Researcher: A tyrosine on a helix, with two isoleucines nearby, marks this site on primosomal replication protein N from Candidatus Kinetoplastibacterium.

The target sequence is: MNNLEIDVTFIENKGLRYTKTGIPVLEMLLENYSKVMESGLEREVRFQILSVAIGYITDILINMPIGCKFSAKGFIAPAYRGSALLKFHLQEIYNT

The starting nanobody is: DVQLVESGGGLVQPGGSLRLSCAASGRTSLTDARGWFRQAPGKEREFVVAISWTGKIYDAVSLEGRFTISRDNAKNTVYLQINSLRPEDTAVYYCASIPARGLPGRVSAEDADYWGQGTLVTVSS

Computed backbone of the complex, before any changes:
């Protein structure tokens, strides 16, 4: 199972590109800020994550204003084969 | 979860107009389209029209522009304006949430994730 769901702020639209077969790919930078419980203690967490969306979801995301907040569901994968650098692949987004 | 609630159905005369509303509450997908199906007595539920969060419209070709869909994202509500009503438009109209993967090609009821309870439209002869 490889499922990630986090609340995010849309920080940067890094641009739309296309695969060789014409499928749109949108690259983004997203930020999570949350308070989580770890071993019974509340911890503040803040990070930015390189993110990508492929196909029809890009039509929705390309129109999102910077600073917009939403919930994102998807999976984590390496940026390229064998890399420890990870990207978040968005599959679904929800209002908050 | 998501709850879809239709309103605006009723009895109308042929040639009249009706506006249906579909309000959504709860956690709503921004990647789903919101749309309408209808089911006439003795028939299968058929796709009418849907609209994406950004306003892209997906419609059934046979409806000849008599059905106009719009949305108010601030109210999380989708509207269906039905003009030039005919007796064959008599049906229960259902609001549905349709994932993006179900929108290419021919939209069917099997593609929808969530349904409202339906609102009855009756066009008197």
């Amino acid at each position: 199972m490889n499922n990630l769901e986090i609340d995010v702020t849309f920080i940067e639209n890094k641009g739309l590109r296309y695969t060789k077969t014409g499928i749109p790919v949108l690259e983004m930078l997203l930020e999570n800020y949350s308070k989580v419980m770890e071993s019974g203690l509340e911890r503040e967490v803040r990070f930015q994550i390189l993110s990508v969306a492929i196909g029809y979801i890009t039509d929705i995301l390309i129109n999102m204003p910077i600073g917009c907040k939403f919930s994102a569901k998807g999976f984590i994968a390496p940026a390229y084969r064998g890399s420890a650098l990870l990207k978040f692949h968005l599959q679904e987004i929800y209002n908050t | 979860d998501v709850q879809l609630v239709e309103s605006g159905g009723g009895l109308v005369q042929p040639g009249g107009s009706l506006r249906l509303s579909c309000a959504a509450s709860g956690r709503t997908s921004l990647t789903d389209a919101r749309g309408w199906f209808r089911q006439a007595p003795g028939k299968e539920r058929e796709f009418v029209v849907a609209i994406s969060w950004t306003g892209k419209i997906y419609d059934a070709v046979s409806l000849e522009g008599r059905f106009t869909i719009s949305r108010d994202n601030a109210k999380n509500t989708v509207y269906l304006q039905i003009n030039s009503l005919r007796p064959e438009d008599t049906a229960v109209y259902y609001c549905a949430s349709i994932p993006a993967r179900g929108l290419p090609g021919r939209v069917s009821a099997e593609d929808a994730d969530y349904w409202g309870q339906g609102t009855l439209v009756t066009v008197s002869s």

How do they meet?

Modeller: Every structure and binding effect here comes from computational prediction, not measurement. Numbering runs sequentially along each chain, without an antibody scheme. The binder's CDR1 follows the target's last strand: Arg27 forms a salt bridge with target Glu5, while Thr28 and Leu30 pair their backbones with target Asn95 and Ile93. Binder Thr31, Thr54 and Ala100 meet the target helix at Ile57, Ile60 and Tyr56, respectively.

Researcher: With that as the template, our running best, what does Arg27Lys/Thr28Arg/Thr31Pro do?

Modeller: Predicted affinity is far lower. The original residues held target Glu5, Asn95 and Ile93, and the variant cannot be placed reliably. Proline may distort the loop, but the edits cannot be separated.

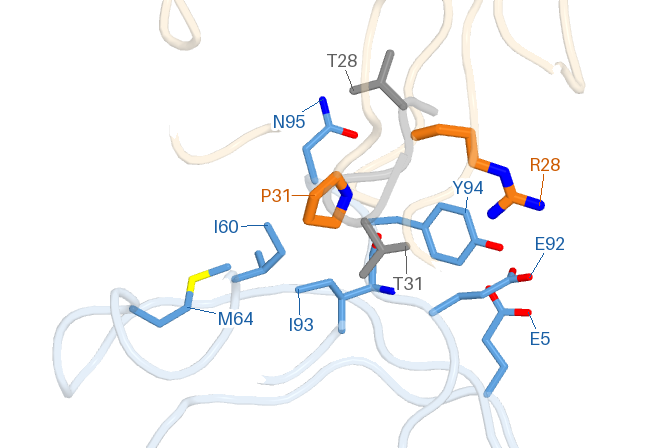
Thr31Pro and Thr28Arg overlaid on the earlier pose near target Ile93 and Asn95, with old side chains gray, new ones orange and target residues blue. These views use one predicted model apiece and draw its polar contacts as dashes; a bond that most other predictions lack is treated as absent in the text.

Researcher: And Thr28Ile alone?

Modeller: Predicted affinity is higher, making this the template. Ile28 keeps the backbone hydrogen bonds to target Asn95 and trades threonine's side-chain bond for packing, so the hydroxyl appears dispensable.

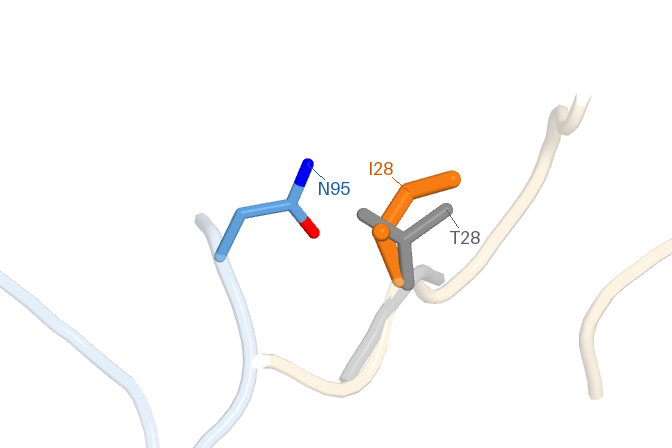
Thr28Ile beside target Asn95.

Researcher: What about Ser29Asp/Leu30Asn/Asp32Arg/Ser52Thr?

Modeller: Predicted affinity is about the same, so the template stays. CDR2 gains contacts with target Ile60, Met64 and Cys68. However, Asp29 brings negative charge near target Glu92, Asn30 leaves target Tyr94, and Ile28 loses its backbone pairing. Gains and losses may cancel.

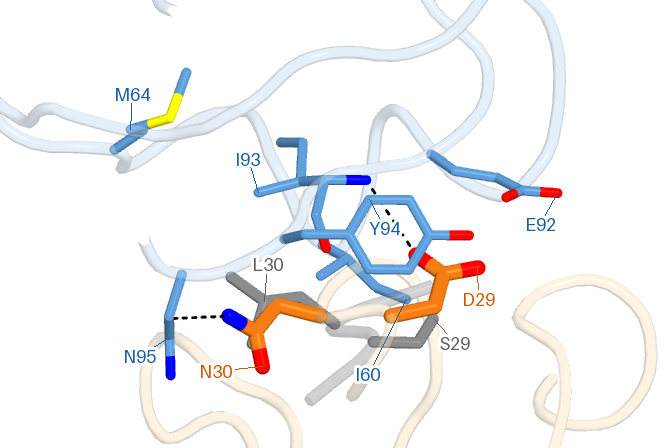
Leu30Asn and Ser29Asp near target Glu92, Ile93, Tyr94 and Asn95.

Researcher: Does Tyr58Trp matter?

Modeller: It leaves predicted affinity essentially unchanged and is not kept. Tyr58 only grazed target Tyr56, and tryptophan finds no lasting partner, although binder Leu103 now meets that tyrosine.

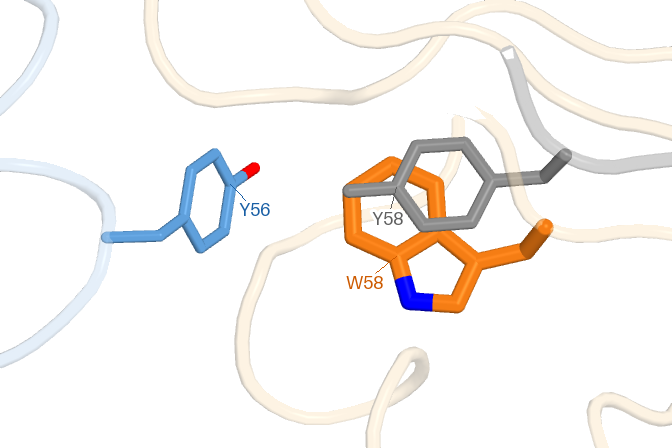
Tyr58Trp near target Tyr56.

Researcher: How does Leu30His/Asp32Trp/Trp53Phe fare?

Modeller: It gives far lower predicted affinity, with no dependable binding arrangement. Of the replaced residues, only Leu30 was firmly engaged, against target Ile93 and Tyr94. A more polar histidine there is one possible cause.

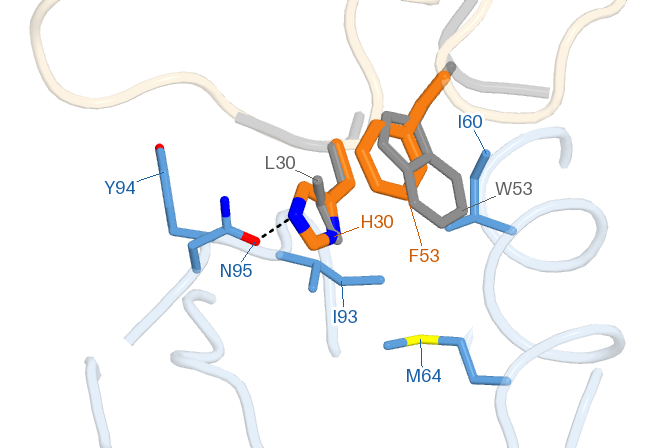
Leu30His and Trp53Phe near target Ile60, Met64, Ile93 and Tyr94.

Researcher: And Ser29Asn/Ala100Ile/Arg101Glu?

Modeller: This trial has higher predicted affinity, and all three edits carry forward. Asn29 stays against target Tyr94 and adds a hydrogen bond to target Glu92. Ile100 offers target Tyr56 more hydrocarbon than alanine did, while position 101 remains unengaged. Either contact could contribute.

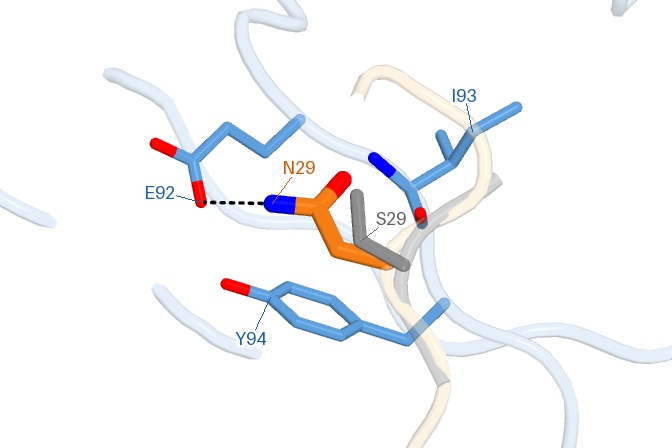
Ser29Asn beside target Glu92, Ile93 and Tyr94.

Researcher: What follows from Asp32Asn/Ser52Thr/Trp53Phe/Thr54Val?

Modeller: Predicted affinity is higher again, giving a new template. Position 52 shifts from target Tyr56 to Ile60, Phe53 reaches target Met64, and Val54 lies against target Ile60 and Asn63. Asn32 has no steady partner. Binder Ile100 gains target Ile60, and Pro104 gains target Tyr56. Broader nonpolar coverage of the helix may outweigh the hydrogen bonds lost at binder positions 29 and 52.

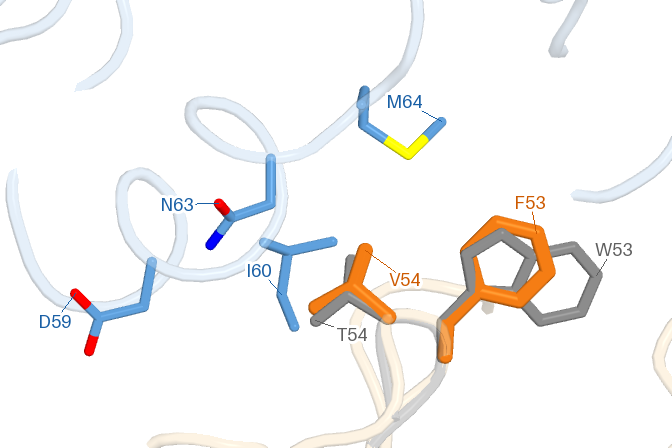
Thr54Val and Trp53Phe near target Ile60, Asn63 and Met64, with the old binder overlaid on the new pose.

Researcher: What about Arg27Glu/Ile28Phe/Leu30Tyr?

Modeller: Far lower predicted affinity results, and the binder's placement becomes uncertain. Glutamate would probably repel target Glu5, which arginine attracted, and two aromatic rings might crowd the backbone pairing.

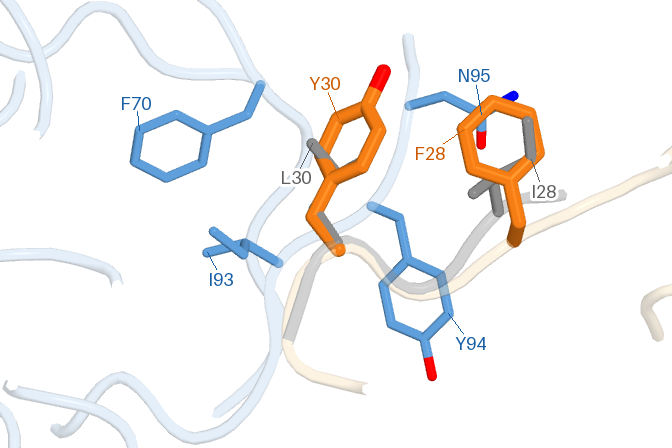
Leu30Tyr and Ile28Phe near target Phe70, Ile93, Tyr94 and Asn95.

Researcher: And Asn29Thr?

Modeller: Predicted affinity is lower. Both residues rest against target Tyr94, and binder Thr31 even gains target Ile60, so the contacts do not explain the drop.

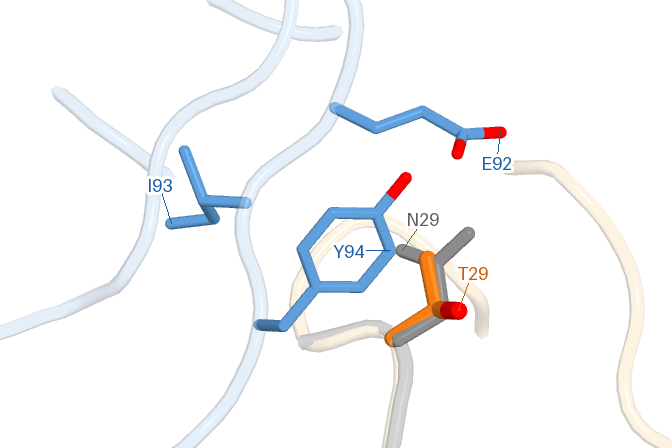
Asn29Thr beside target Glu92, Ile93 and Tyr94.

Researcher: What does reverting with Ile28Thr/Asn29Ser/Ile100Ala do?

Modeller: It makes predicted affinity far lower. Position 28 keeps its backbone bonds but stops packing against target Asn95, Ala100 misses target Ile60, and Pro104 leaves target Tyr56. Binder Phe53 also moves from target Met64 to Tyr56 and Ile60. This supports the three earlier edits as a group.

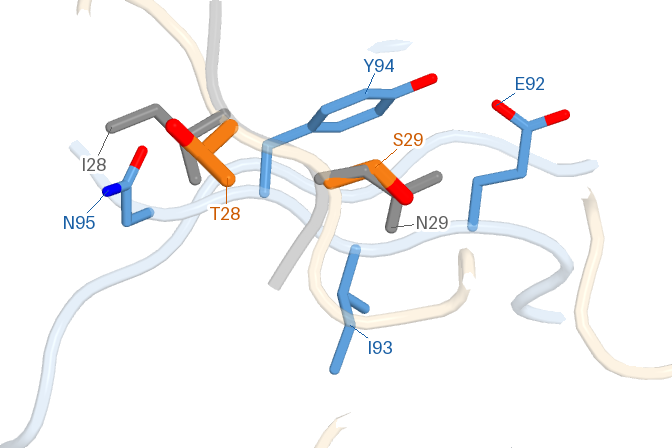
Ile28Thr and Asn29Ser near target Glu92, Tyr94 and Asn95.

Researcher: How about Phe53Val/Val54Ala/Gly102Asp?

Modeller: With higher predicted affinity, this becomes the template. Position 53 exchanges target Met64 for Ile60, Ala54 only brushes the helix that valine rested on, and Asp102 has no stable contact. Smaller side chains may let CDR2 settle more comfortably, though the contacts offer no clear explanation.

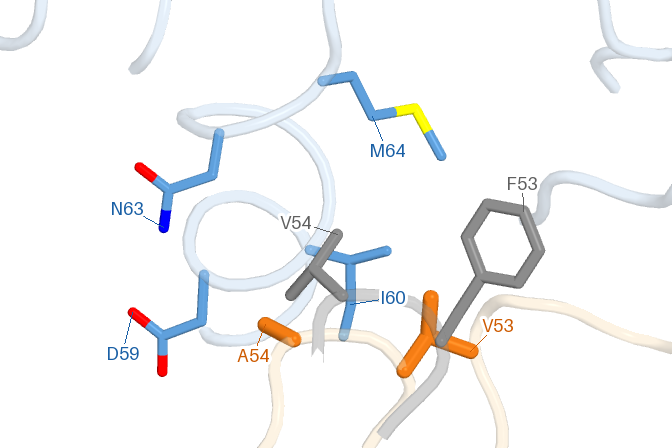
Val54Ala and Phe53Val near target Asp59, Ile60, Asn63 and Met64.

Researcher: And Val53Phe/Ala54Val/Pro104Phe?

Modeller: Predicted affinity comes out lower. CDR2 regains target Met64 and Asn63, and Phe104 meets target Tyr56 as proline did. However, Thr31 loses its hydrogen bond to the backbone of target Ile93, so the added bulk may disturb CDR1.

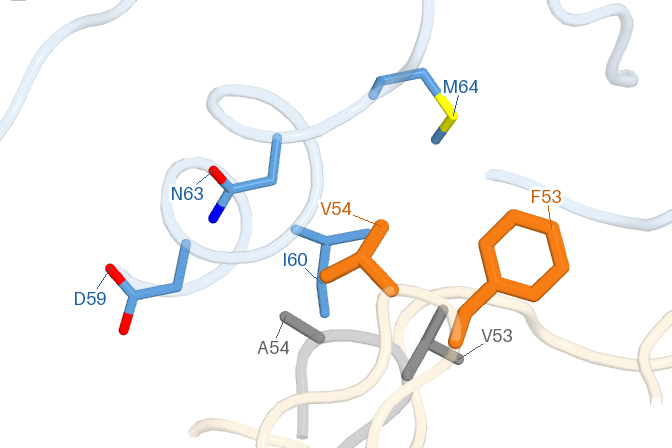
Ala54Val and Val53Phe near target Asp59, Ile60, Asn63 and Met64.

Researcher: What happens with Thr31Gly/Val53Phe/Pro104Phe?

Modeller: Here too, predicted affinity is lower. Phe53 spreads across target Ile60, Met64 and Cys68, and Phe104 retains target Tyr56. Glycine, though, gives up threonine's packing against target Ile57 and its bond to target Ile93. Extra contact elsewhere apparently does not compensate.

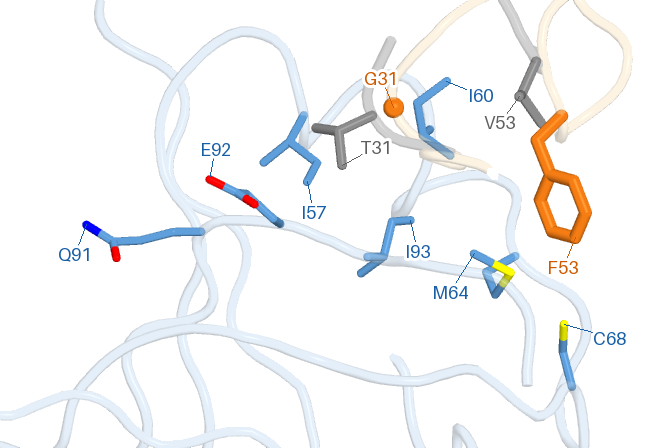
Thr31Gly and Val53Phe near target Ile57, Ile60, Met64 and Ile93.

Researcher: What about Arg27Leu alone?

Modeller: Predicted affinity is far lower. Leucine still lies against target Tyr94 but cannot form the salt bridge with target Glu5. Because this edit stands alone, it strongly suggests that the charge pair matters.

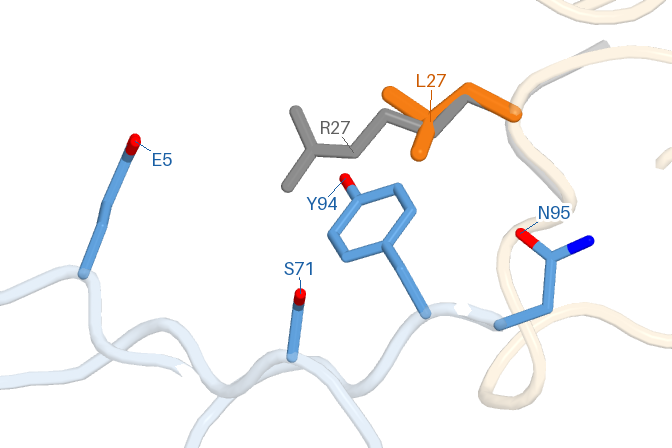
Arg27Leu near target Glu5, Ser71 and Tyr94.

Researcher: And Ile100Trp?

Modeller: That lowers predicted affinity. Isoleucine spanned target Tyr56 and Ile60, whereas tryptophan meets only the tyrosine, and binder Pro104 loses its own contact there. A broad, rigid ring seems to fit less well than a branched chain.

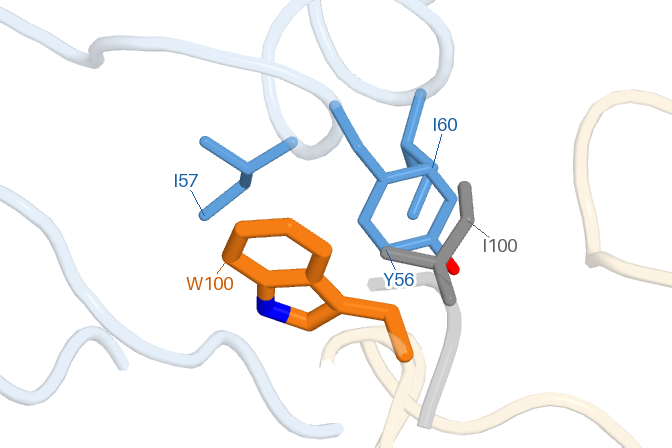
Ile100Trp near target Tyr56, Ile57 and Ile60.

Researcher: How does Leu30Phe/Thr31Ala/Ile100Val compare?

Modeller: Its predicted affinity is far lower. Phe30 keeps the backbone pairing and adds target Met64 and Asn95, but Ala31 loses target Ile57 and the bond to target Ile93, while Val100 no longer holds the helix. The two shortened side chains are plausible causes.

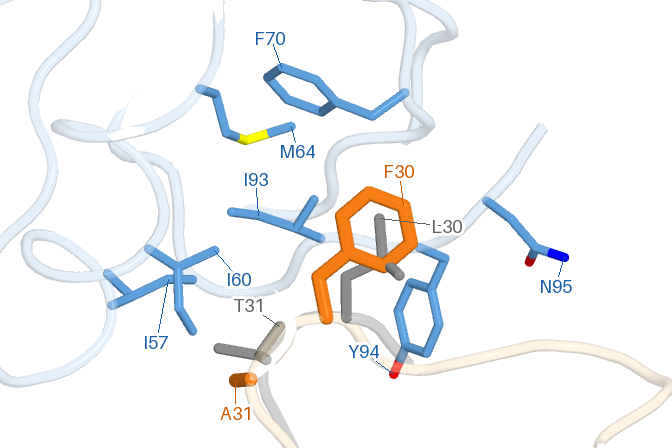
Leu30Phe and Thr31Ala near target Ile57, Met64, Ile93 and Tyr94.

Researcher: What does Arg27Lys/Lys56Arg/Pro104Leu give?

Modeller: Lower predicted affinity, for reasons the contacts leave open. Lys27 preserves the salt bridge with target Glu5, binder position 56 still just skims target Asp59, and Leu104 replaces proline against target Tyr56.

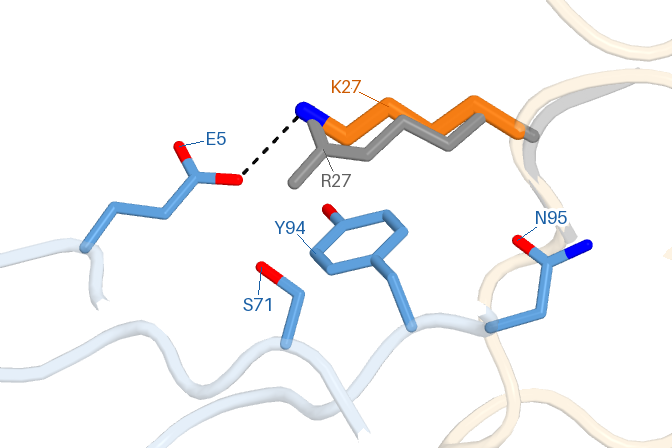
Arg27Lys near target Glu5, Ser71 and Tyr94.

Researcher: And Thr31Lys?

Modeller: Predicted affinity is lower. Lysine keeps target Ile57 and gains a salt bridge with target Glu92, but forfeits the hydrogen bond to the backbone of target Ile93. A short side chain bonding to the strand may be worth more than a flexible charge pair.

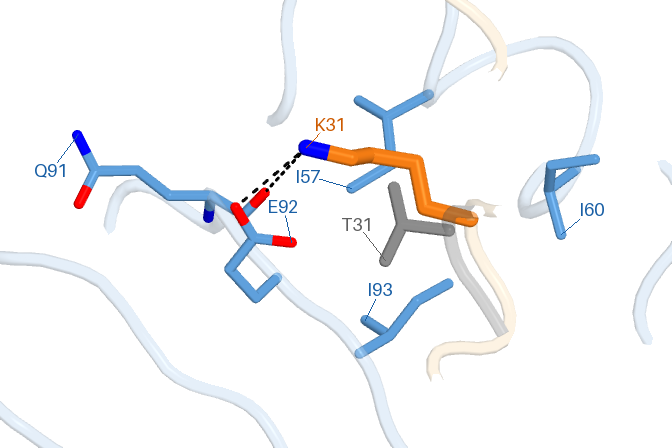
Thr31Lys near target Ile57, Glu92 and Ile93.

Researcher: What about Arg27Ile/Leu30Val/Ile100Leu/Pro104Lys?

Modeller: Predicted affinity is far lower, and no trustworthy complex emerges. Isoleucine cannot pair with the charge of target Glu5, echoing Arg27Leu, but the other edits also alter residues that held the strand and helix.

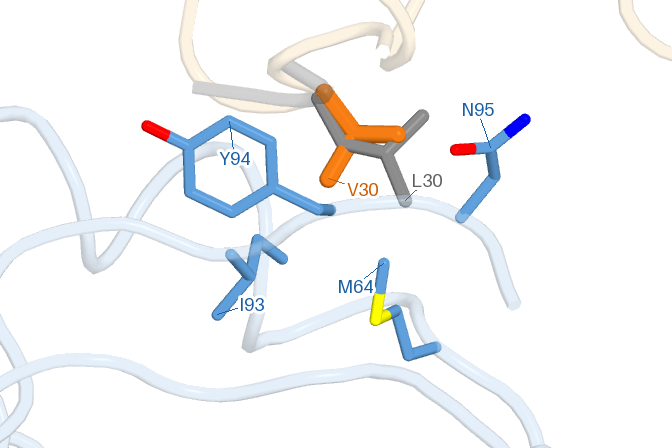
Leu30Val overlaid on the earlier pose near target Met64, Ile93, Tyr94 and Asn95.

Researcher: Which design is best overall?

Modeller: The template established by Phe53Val/Val54Ala/Gly102Asp, with a confidently modelled interface and far higher predicted affinity than the start. Altogether it carries Thr28Ile/Ser29Asn/Asp32Asn/Ser52Thr/Trp53Val/Thr54Ala/Ala100Ile/Arg101Glu/Gly102Asp.

Its sequence is: DVQLVESGGGLVQPGGSLRLSCAASGRINLTNARGWFRQAPGKEREFVVAITVAGKIYDAVSLEGRFTISRDNAKNTVYLQINSLRPEDTAVYYCASIPIEDLPGRVSAEDADYWGQGTLVTVSS

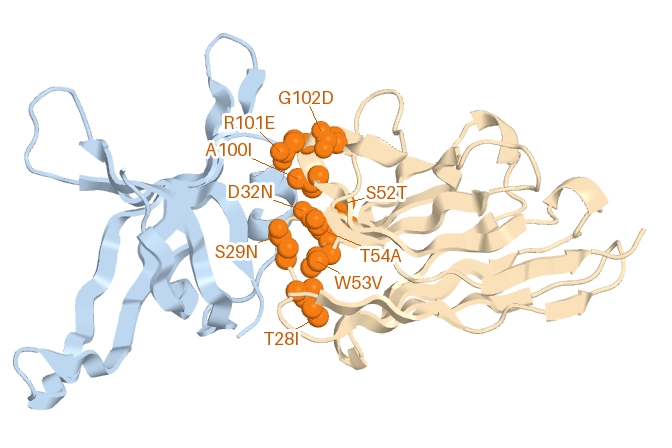
The final complex, with the target pale blue, the binder pale orange and side chains that differ from the start as orange spheres.

Researcher: What does this target want from a binder?

Modeller: The predictions favor a CDR1 whose backbone pairs with target Ile93 and Asn95. Single edits support arginine at binder position 27 facing target Glu5, isoleucine at 28 against target Asn95, asparagine at 29 over target Tyr94, and threonine at 31 linking target Ile57 and Ile93. Leucine at 30 is the safest choice, although its replacements all come with other edits.

On the helix, they favor moderately sized nonpolar side chains: Ile100 across target Tyr56 and Ile60, Pro104 on that tyrosine, and Val53 on target Ile60 with a small Ala54 beside it. The evidence for those last three comes from combined edits.

They disfavor removing the positive charge at 27, giving up the hydrogen bond at 31, and putting tryptophan or, less certainly, a shorter side chain at 100. Added contacts are no guarantee of higher predicted affinity, especially when they come at the expense of these anchors.